The target is an ABM domain-containing protein from Microvirga.

Target sequence: MYAVIRKFNKMRSVDEVARRAEAGLVPILRQSPGFRGYYVINGGNDVGVSINLFDTQDAAQEAHRRAMAWIKDNLSDFYEGQPEVTTGEVIVSVPAQGAMAA

Starting minibinder sequence: SKSMAELIMEIVQEDVEKMSKEKAMQYLKDNLINAFELLREMPERAEEIKELIAFIKEKMKEVAAR

Backbone model:
Amino acid sequence: MYAVIRKFNKMRSVDEVARRAEAGLVPILRQSPGFRGYYVINGGNDVGVSINLFDTQDAAQEAHRRAMAWIKDNLSDFYEGQPEVTTGEVIVSVPAQGAMAA
Amino acid sequence: SKSMAELIMEIVQEDVEKMSKEKAMQYLKDNLINAFELLREMPERAEEIKELIAFIKEKMKEVAAR
């Protein structure tokens, strides 16, 4: 499993950004090969963080490319600069409440 | 600007063109399941999601004919 973490250090109205992403970006990510999960964190102080989880590095990188295109086209009024992007293989994954069925 | 459904249709078109028949068919089946889930979750956007469903079904016919 591979993660892409995007941190926006100057993002206003993070809750509204999250609502827009849930309505417009999440459907695109769910349709993408290897999709495992998506999280948005309100970091406070105009910090927004997203976590994207995919089966493989290639799937995660392609989804990241599509996500950034969508963000640029739909959220450009909400942030300044480029996100700090951290990517890597998930080497520890512990689901809550024991084993997950699927 | 393009709707959610229009963007997904463009992505599906691009991906199917790069896949073998067998991979493309499985991809389209998975996308069809997800589109029906979207329809249930977002009834206020049902018109555009039904267009997406019709697009996926038409792509399945095209891939089946390869």

Every structure and outcome here comes from prediction, with nothing measured in the laboratory.

With L7H/N31H/L38F, the modelled interface deteriorates relative to the starting design, the first parent. In that parent, binder Leu7 and Leu38 rest against target Ile28 and Pro27, while binder Asn31 touches target Gln31 and makes a backbone hydrogen bond to it. Rigid rings may fit these sites poorly, but the variant cannot be placed reliably, and no single edit can be blamed.

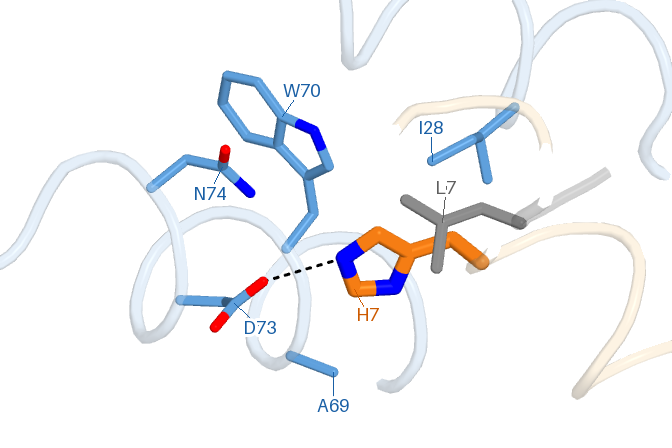
L7H beside target Ile28, Ala69, Trp70, Asp73 and Asn74, with the old side chain gray, the new one orange and target residues blue. These views use one predicted model apiece and draw its polar contacts as dashes; only those that persist from model to model count as bonds in the text.

I8P/L38V makes the modelled interface deteriorate. Ile8, in the binder's first helix, lies across target Pro27, Ile28 and Gln31, and Leu38 reaches the same proline from the second helix. Proline tends to disrupt helices and valine shortens the reach, either of which could explain why no dependable binding position emerges.

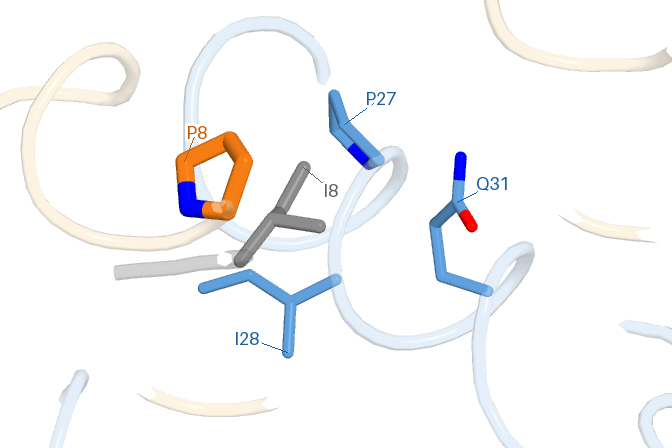
I8P near target Pro27, Ile28 and Gln31, with the variant laid onto the parent's pose.

The modelled interface deteriorates with Y27L/N34Q. In the parent's second helix, Tyr27 leans on target Pro33 and Asn34 hydrogen-bonds to the backbone of target Arg30. The edits remove a ring and lengthen an amide side chain, but the resulting pose is too uncertain to show which matters.

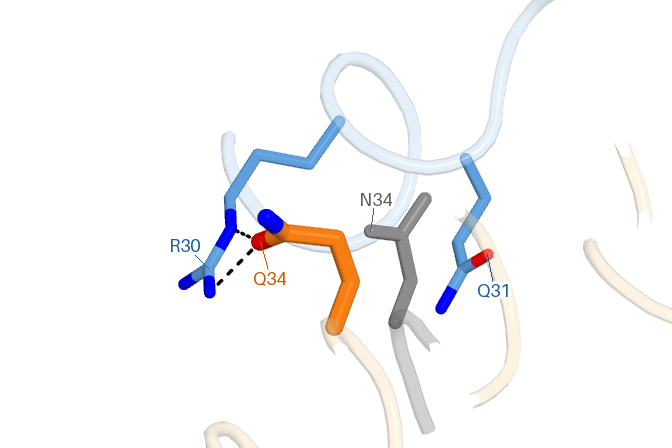
N34Q beside target Arg30 and Gln31.

Under E14N/E41M/R45F, the modelled interface deteriorates. Binder Glu14 has no consistent partner in the parent, but Glu41 forms a salt bridge with target Arg30, and the binder's loop residue Arg45 hydrogen-bonds to the backbone of target Ala23. Methionine and phenylalanine side chains cannot replace those polar links, which may contribute to the uncertain docking.

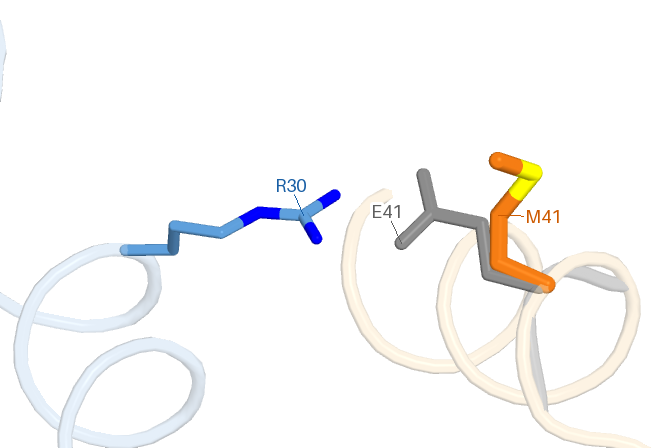
E41M near target Arg30, with the variant superimposed on the parent's pose.

L7Q/D15N/R40E causes the modelled interface to deteriorate. Binder Leu7 trades its nonpolar fit against target Ile28 for an amide, and binder Asp15 loses the charge that pairs with target Arg66. Binder Arg40 has no stable target contact to lose. With no reliable complex to inspect, the cause stays open.

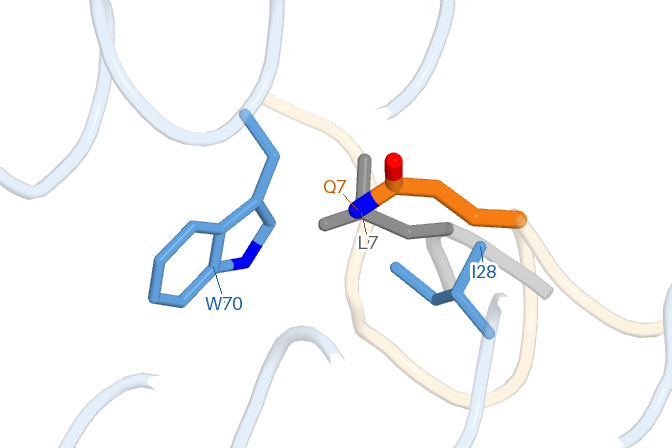
L7Q beside target Ile28 and Trp70.

With Y27Q, the modelled interface improves, and this variant becomes the parent. Binder Gln27 still lies against target Pro33, so the visible gains are in the first helix. There Ile11 picks up target Ile28, and Glu14 forms a salt bridge with target Arg66, though it also nears the like-charged target Glu62. The smaller side chain may let the binder settle differently.

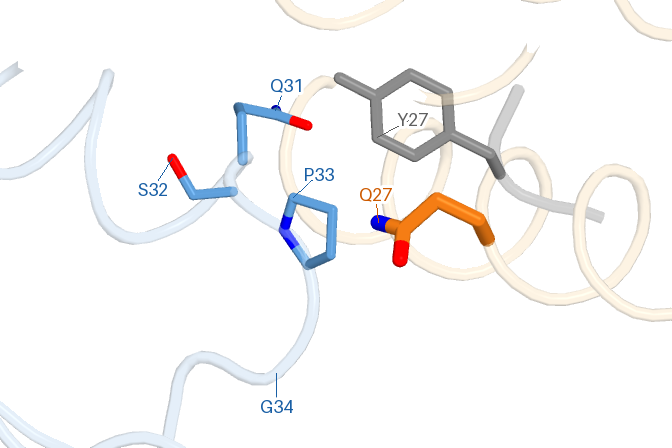
Y27Q beside target Gln31, Ser32, Pro33 and Gly34.

L7Y leaves the modelled interface essentially unchanged, and the parent stays. Binder Tyr7 keeps the leucine's contact with target Ile28, extends to target Trp70, and hydrogen-bonds to target Asp73 and Asn74. A ring tipped with a hydroxyl suits this mixed surface, so the contacts do not explain the lack of gain.

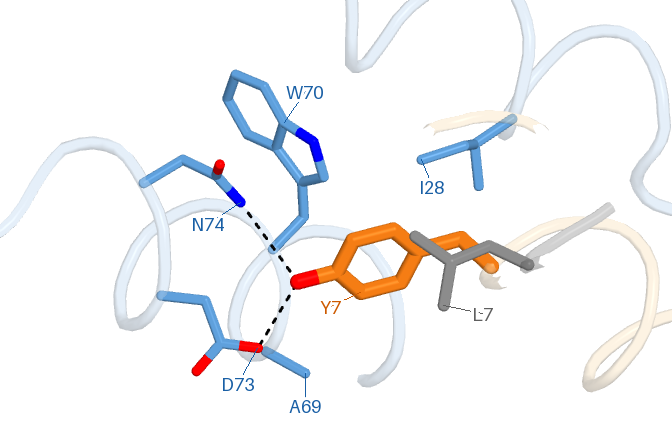
L7Y among target Ile28, Ala69, Trp70, Asp73 and Asn74.

The modelled interface deteriorates sharply with E14A/A35P. Alanine removes binder Glu14's salt bridge to target Arg66, along with its repulsion from target Glu62. Binder Ala35 only grazes target Gln31, but proline there could distort the second helix. Either edit might be why the binder finds no trustworthy position.

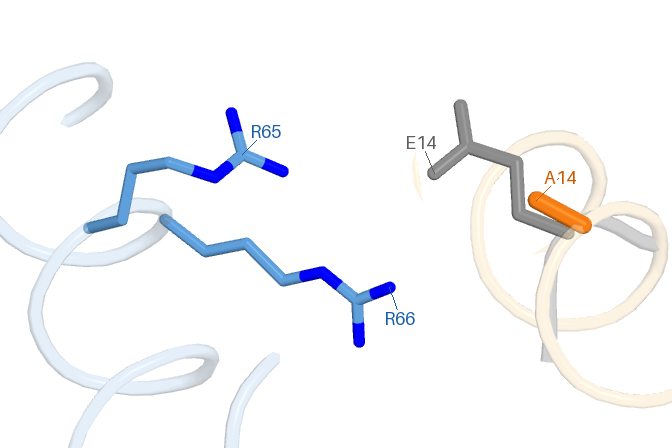
E14A near target Arg65 and Arg66, with the variant laid onto the parent's pose.

For I11M/D15V, the modelled interface improves, and both edits carry forward. Binder Ile11 touches target Ile28 and Arg66, whereas the longer, flexible Met11 spans target Gln31, Ser32 and Arg66. Binder Val15 gives up the aspartate's salt bridge to that arginine but stays against target Pro33, a natural partner for a nonpolar group. Binder Glu14 also leaves the vicinity of target Glu62. Better packing and less repulsion may together outweigh the lost ion pair.

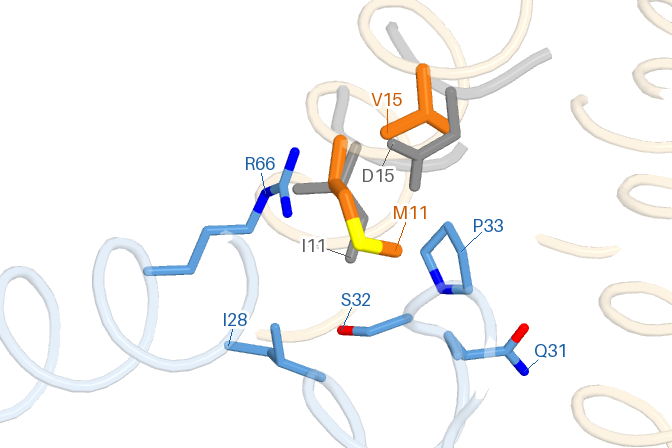
I11M/D15V beside target Ile28, Gln31, Ser32, Pro33 and Arg66.

A35S improves the modelled interface and joins the parent. Where alanine only brushes target Gln31, binder Ser35 hydrogen-bonds to it, adding a polar link with little extra bulk. Elsewhere, the binder's loop residue Met19 meets target Pro33, while binder Asn31 loses its backbone hydrogen bond to target Gln31. The benefit may therefore include a small repositioning.

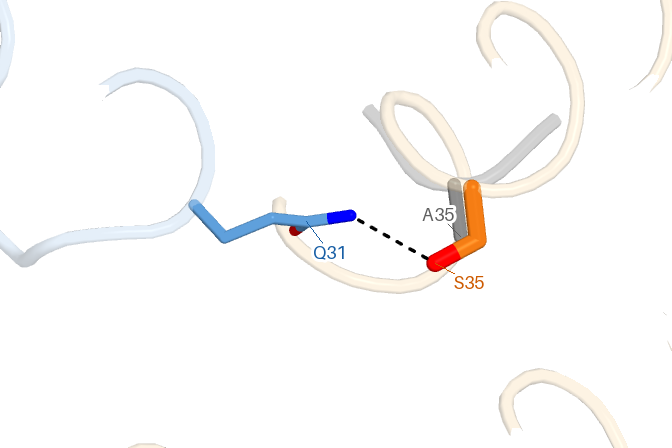
A35S beside target Gln31.

When L7Y is made in this parent, the modelled interface improves, and the edit is kept. Binder Tyr7 again adds target Trp70, Asp73 and Asn74 to the leucine's contact with target Ile28. Binder Asn34 exchanges its hydrogen bond to the backbone of target Arg30 for contact with target Gln31. The tyrosine has the same partners as in its earlier, neutral outing, so its value seems to depend on the edits accepted since.

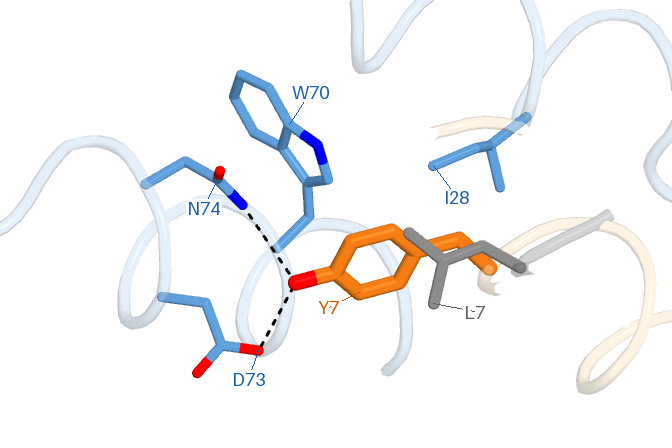
L7Y among target Ile28, Trp70, Asp73 and Asn74.

With I8Y/M11I/V15F, the modelled interface deteriorates greatly, leaving no credible pose. All three edits fall on the contact face of the binder's first helix. Rings replace Ile8, over target Pro27, Ile28 and Gln31, and Val15, at target Pro33, while position 11 loses methionine's reach. Crowding is a plausible but unproven cause.

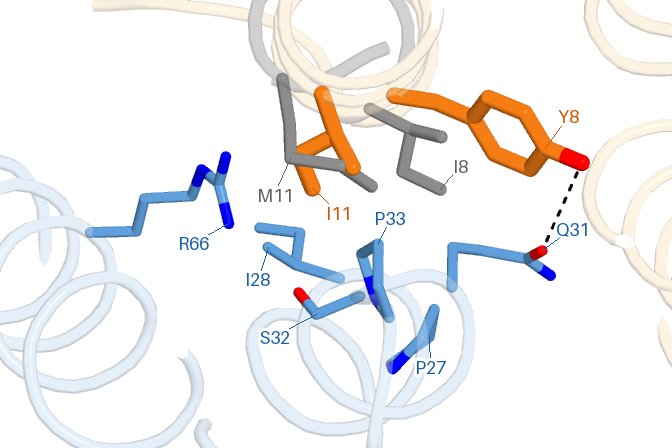
M11I and I8Y near target Pro27, Ile28, Gln31, Ser32, Pro33 and Arg66.

M11E/R45I makes the modelled interface deteriorate markedly. Binder Glu11 gains a hydrogen bond to target Ser32 and a salt bridge to target Arg66, but lacks methionine's contact with target Gln31. Binder Gln27 and Asn34 also lose links to that glutamine, although Asn34 regains the backbone of target Arg30. Binder Ile45 drops the arginine's hydrogen bond to target Ala23. The new polar pairings apparently cannot offset these losses and the likely cost of partly burying a charge.

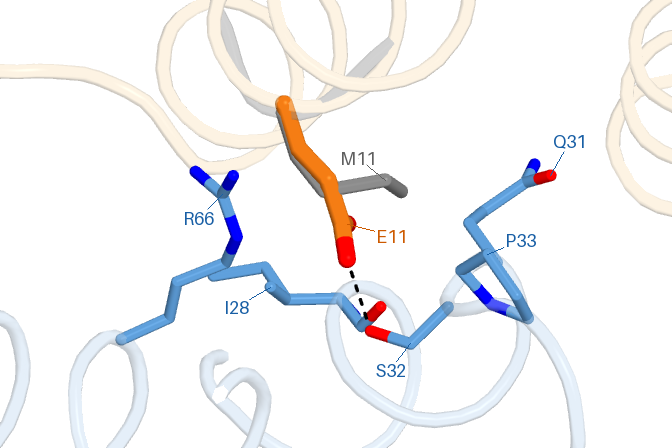
M11E beside target Ile28, Gln31, Ser32, Pro33 and Arg66.

The single edit Y7M makes the modelled interface deteriorate steeply. Binder Met7 still touches target Ile28 and Trp70, but the hydrogen bonds to target Asp73 and Asn74 are gone. In this parent, nonpolar contact alone seems insufficient, and the hydroxyl, perhaps helped by the rigid ring that positions it, looks important.

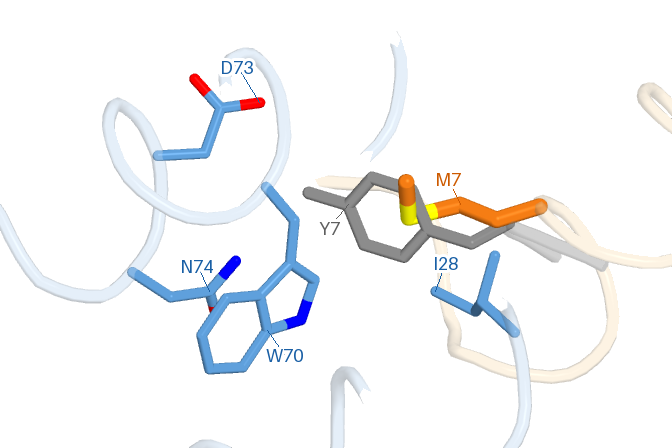
Y7M among target Ile28, Trp70, Asp73 and Asn74.

With Q27Y/N34Q/L38W, the modelled interface improves, giving a new parent. The restored binder Tyr27 touches target Pro33 and hydrogen-bonds to the backbone of target Gln31, just as the glutamine it replaces does. Binder Gln34 lies along target Arg30 and hydrogen-bonds to target Gln31, while binder Trp38 covers both target Pro27 and Gln31. Binder Asn31 also renews its contact and backbone hydrogen bond with that glutamine. Enclosing it more fully may outweigh the loss of the salt bridges from binder Glu37 and Glu41 to target Arg30, though no edit can be credited alone.

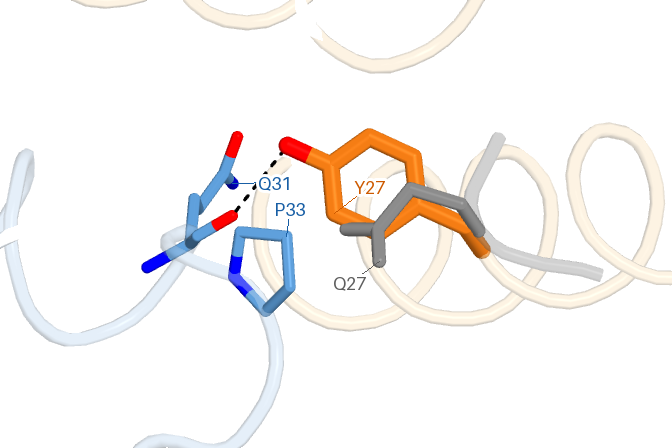
Q27Y beside target Gln31 and Pro33.

Y27H makes the modelled interface deteriorate severely. Binder His27 keeps the contact with target Pro33 but loses the hydrogen bond to the backbone of target Gln31, perhaps because its polar atoms are poorly placed for it. Binder Gln34 also switches its hydrogen bond from target Gln31 to Arg30. Touching the proline is apparently only part of what this position does here.

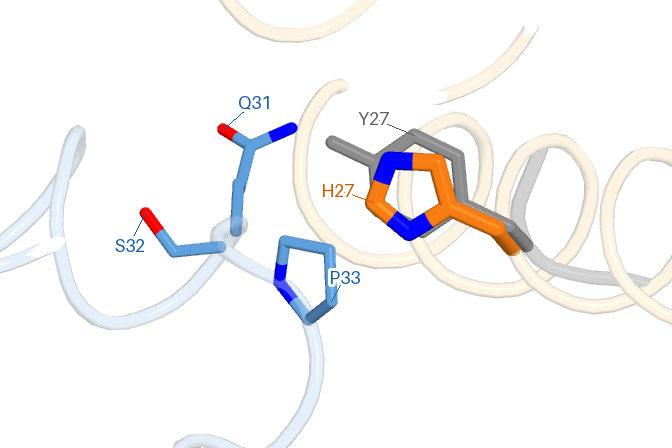
Y27H beside target Gln31, Ser32 and Pro33.

The modelled interface deteriorates heavily under M4L/Y7E/I8L. Binder Leu4 adds target Gly24 and Ile28 to methionine's contact with Pro27, but binder Leu8 loses target Gln31, and binder Asn31 loses its hydrogen bonds to that residue. Binder Glu7 gives up all of tyrosine's interactions and brings a negative charge near target Asp73. That repulsion is a likely contributor, and a recovered salt bridge from binder Glu41 to target Arg30 does not rescue the variant.

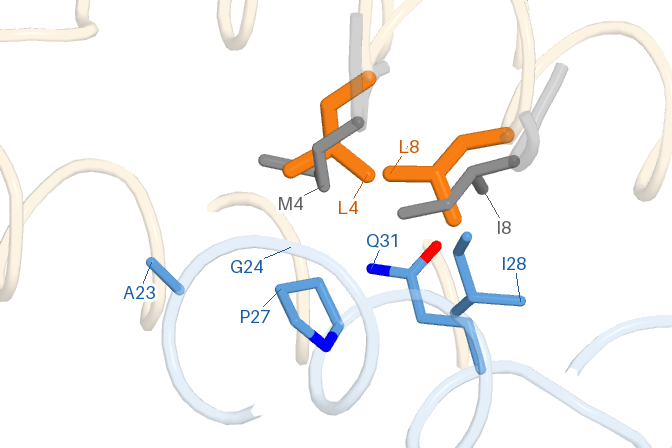
M4L and I8L near target Ala23, Gly24, Pro27, Ile28 and Gln31.

Y7H/M11S/Q34T brings a large deterioration in the modelled interface. Each edit shortens a well-connected binder side chain: Tyr7 reaching target Asp73 and Asn74, Met11 spanning target Ile28, Gln31, Ser32 and Arg66, and Gln34 bridging target Arg30 and Gln31. Lost reach is a reasonable guess, as the variant's placement is too doubtful to interpret.

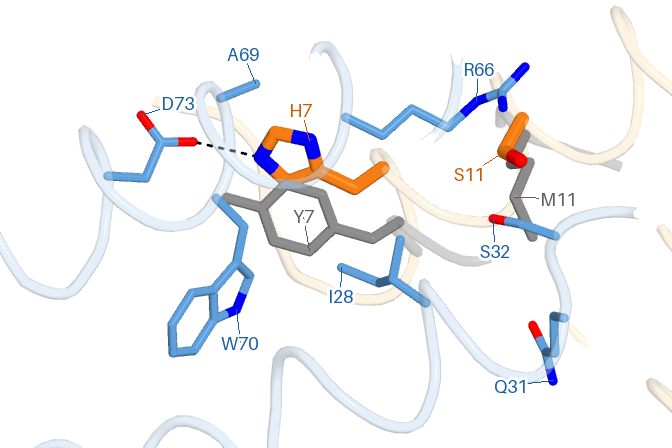
Y7H and M11S near target Ile28, Gln31, Ser32, Arg66, Ala69, Trp70 and Asp73.

With E14W/M19L, the modelled interface deteriorates substantially. In the parent, binder Glu14 pairs with target Arg65 and Arg66, despite again lying near target Glu62, and binder Met19 touches target Pro33. Tryptophan cannot form those salt bridges, and leucine has less reach. No well-defined complex remains to separate the two effects.

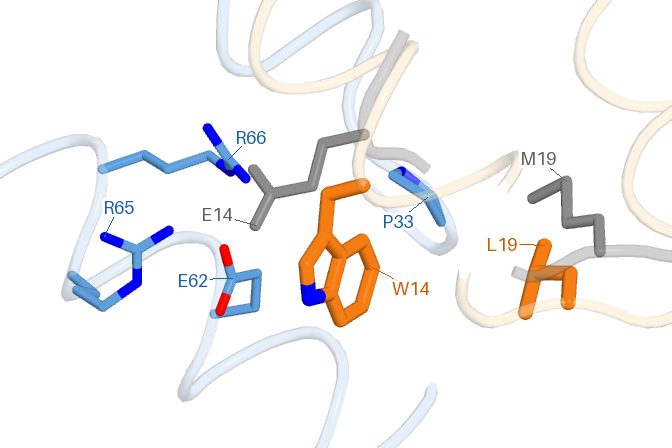
E14W/M19L near target Pro33, Glu62, Arg65 and Arg66.

The best design overall is the parent established by Q27Y/N34Q/L38W. It differs from the start by L7Y/I11M/D15V/N34Q/A35S/L38W, and its modelled interface is confidently predicted and greatly improved.

Final sequence: SKSMAEYIMEMVQEVVEKMSKEKAMQYLKDNLIQSFEWLREMPERAEEIKELIAFIKEKMKEVAAR

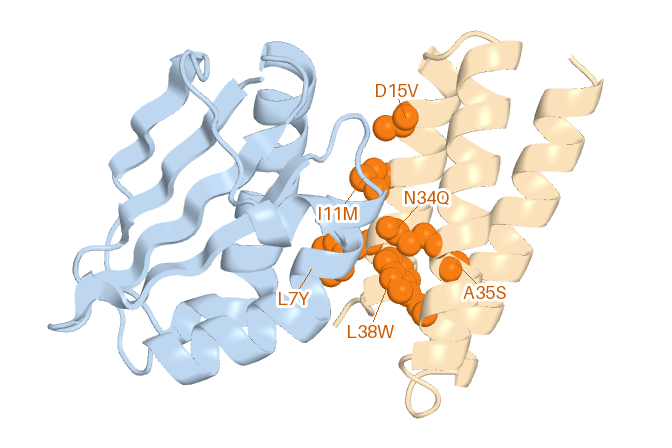
The whole final complex, with the target pale blue, the binder pale orange and the side chains that differ from the start as orange spheres.

The predictions favor a binder that surrounds target Gln31 and covers the nonpolar surfaces of target Pro27, Ile28 and Pro33. On the binder's first helix, that means nonpolar side chains at 4 and 8, a flexible methionine at 11 and a compact valine at 15, with loop residue Met19 nearby. Binder position 7 favors tyrosine, which combines packing with hydrogen bonds to target Asp73 and Asn74, although its advantage appears only once other edits are in place. An acid at binder position 14 complements target Arg65 and Arg66.

On the binder's second helix, the predictions favor polar partners for target Gln31 at 31, 34 and 35, with a broad tryptophan at 38. Binder position 27 accepts tyrosine or glutamine, depending on context, and both can reach the target backbone. Binder Arg45 supplies another backbone hydrogen bond at target Ala23. Support is firmest for positions 7, 27 and 35, which are tested singly.

The predictions argue against methionine at binder position 7 and histidine at 27. More tentatively, they disfavor helix prolines, acids at 7 or 11, rings at 8 or 15, and removal of the charge at 14. Salt bridges to target Arg30 appear dispensable when Gln31 is well enclosed.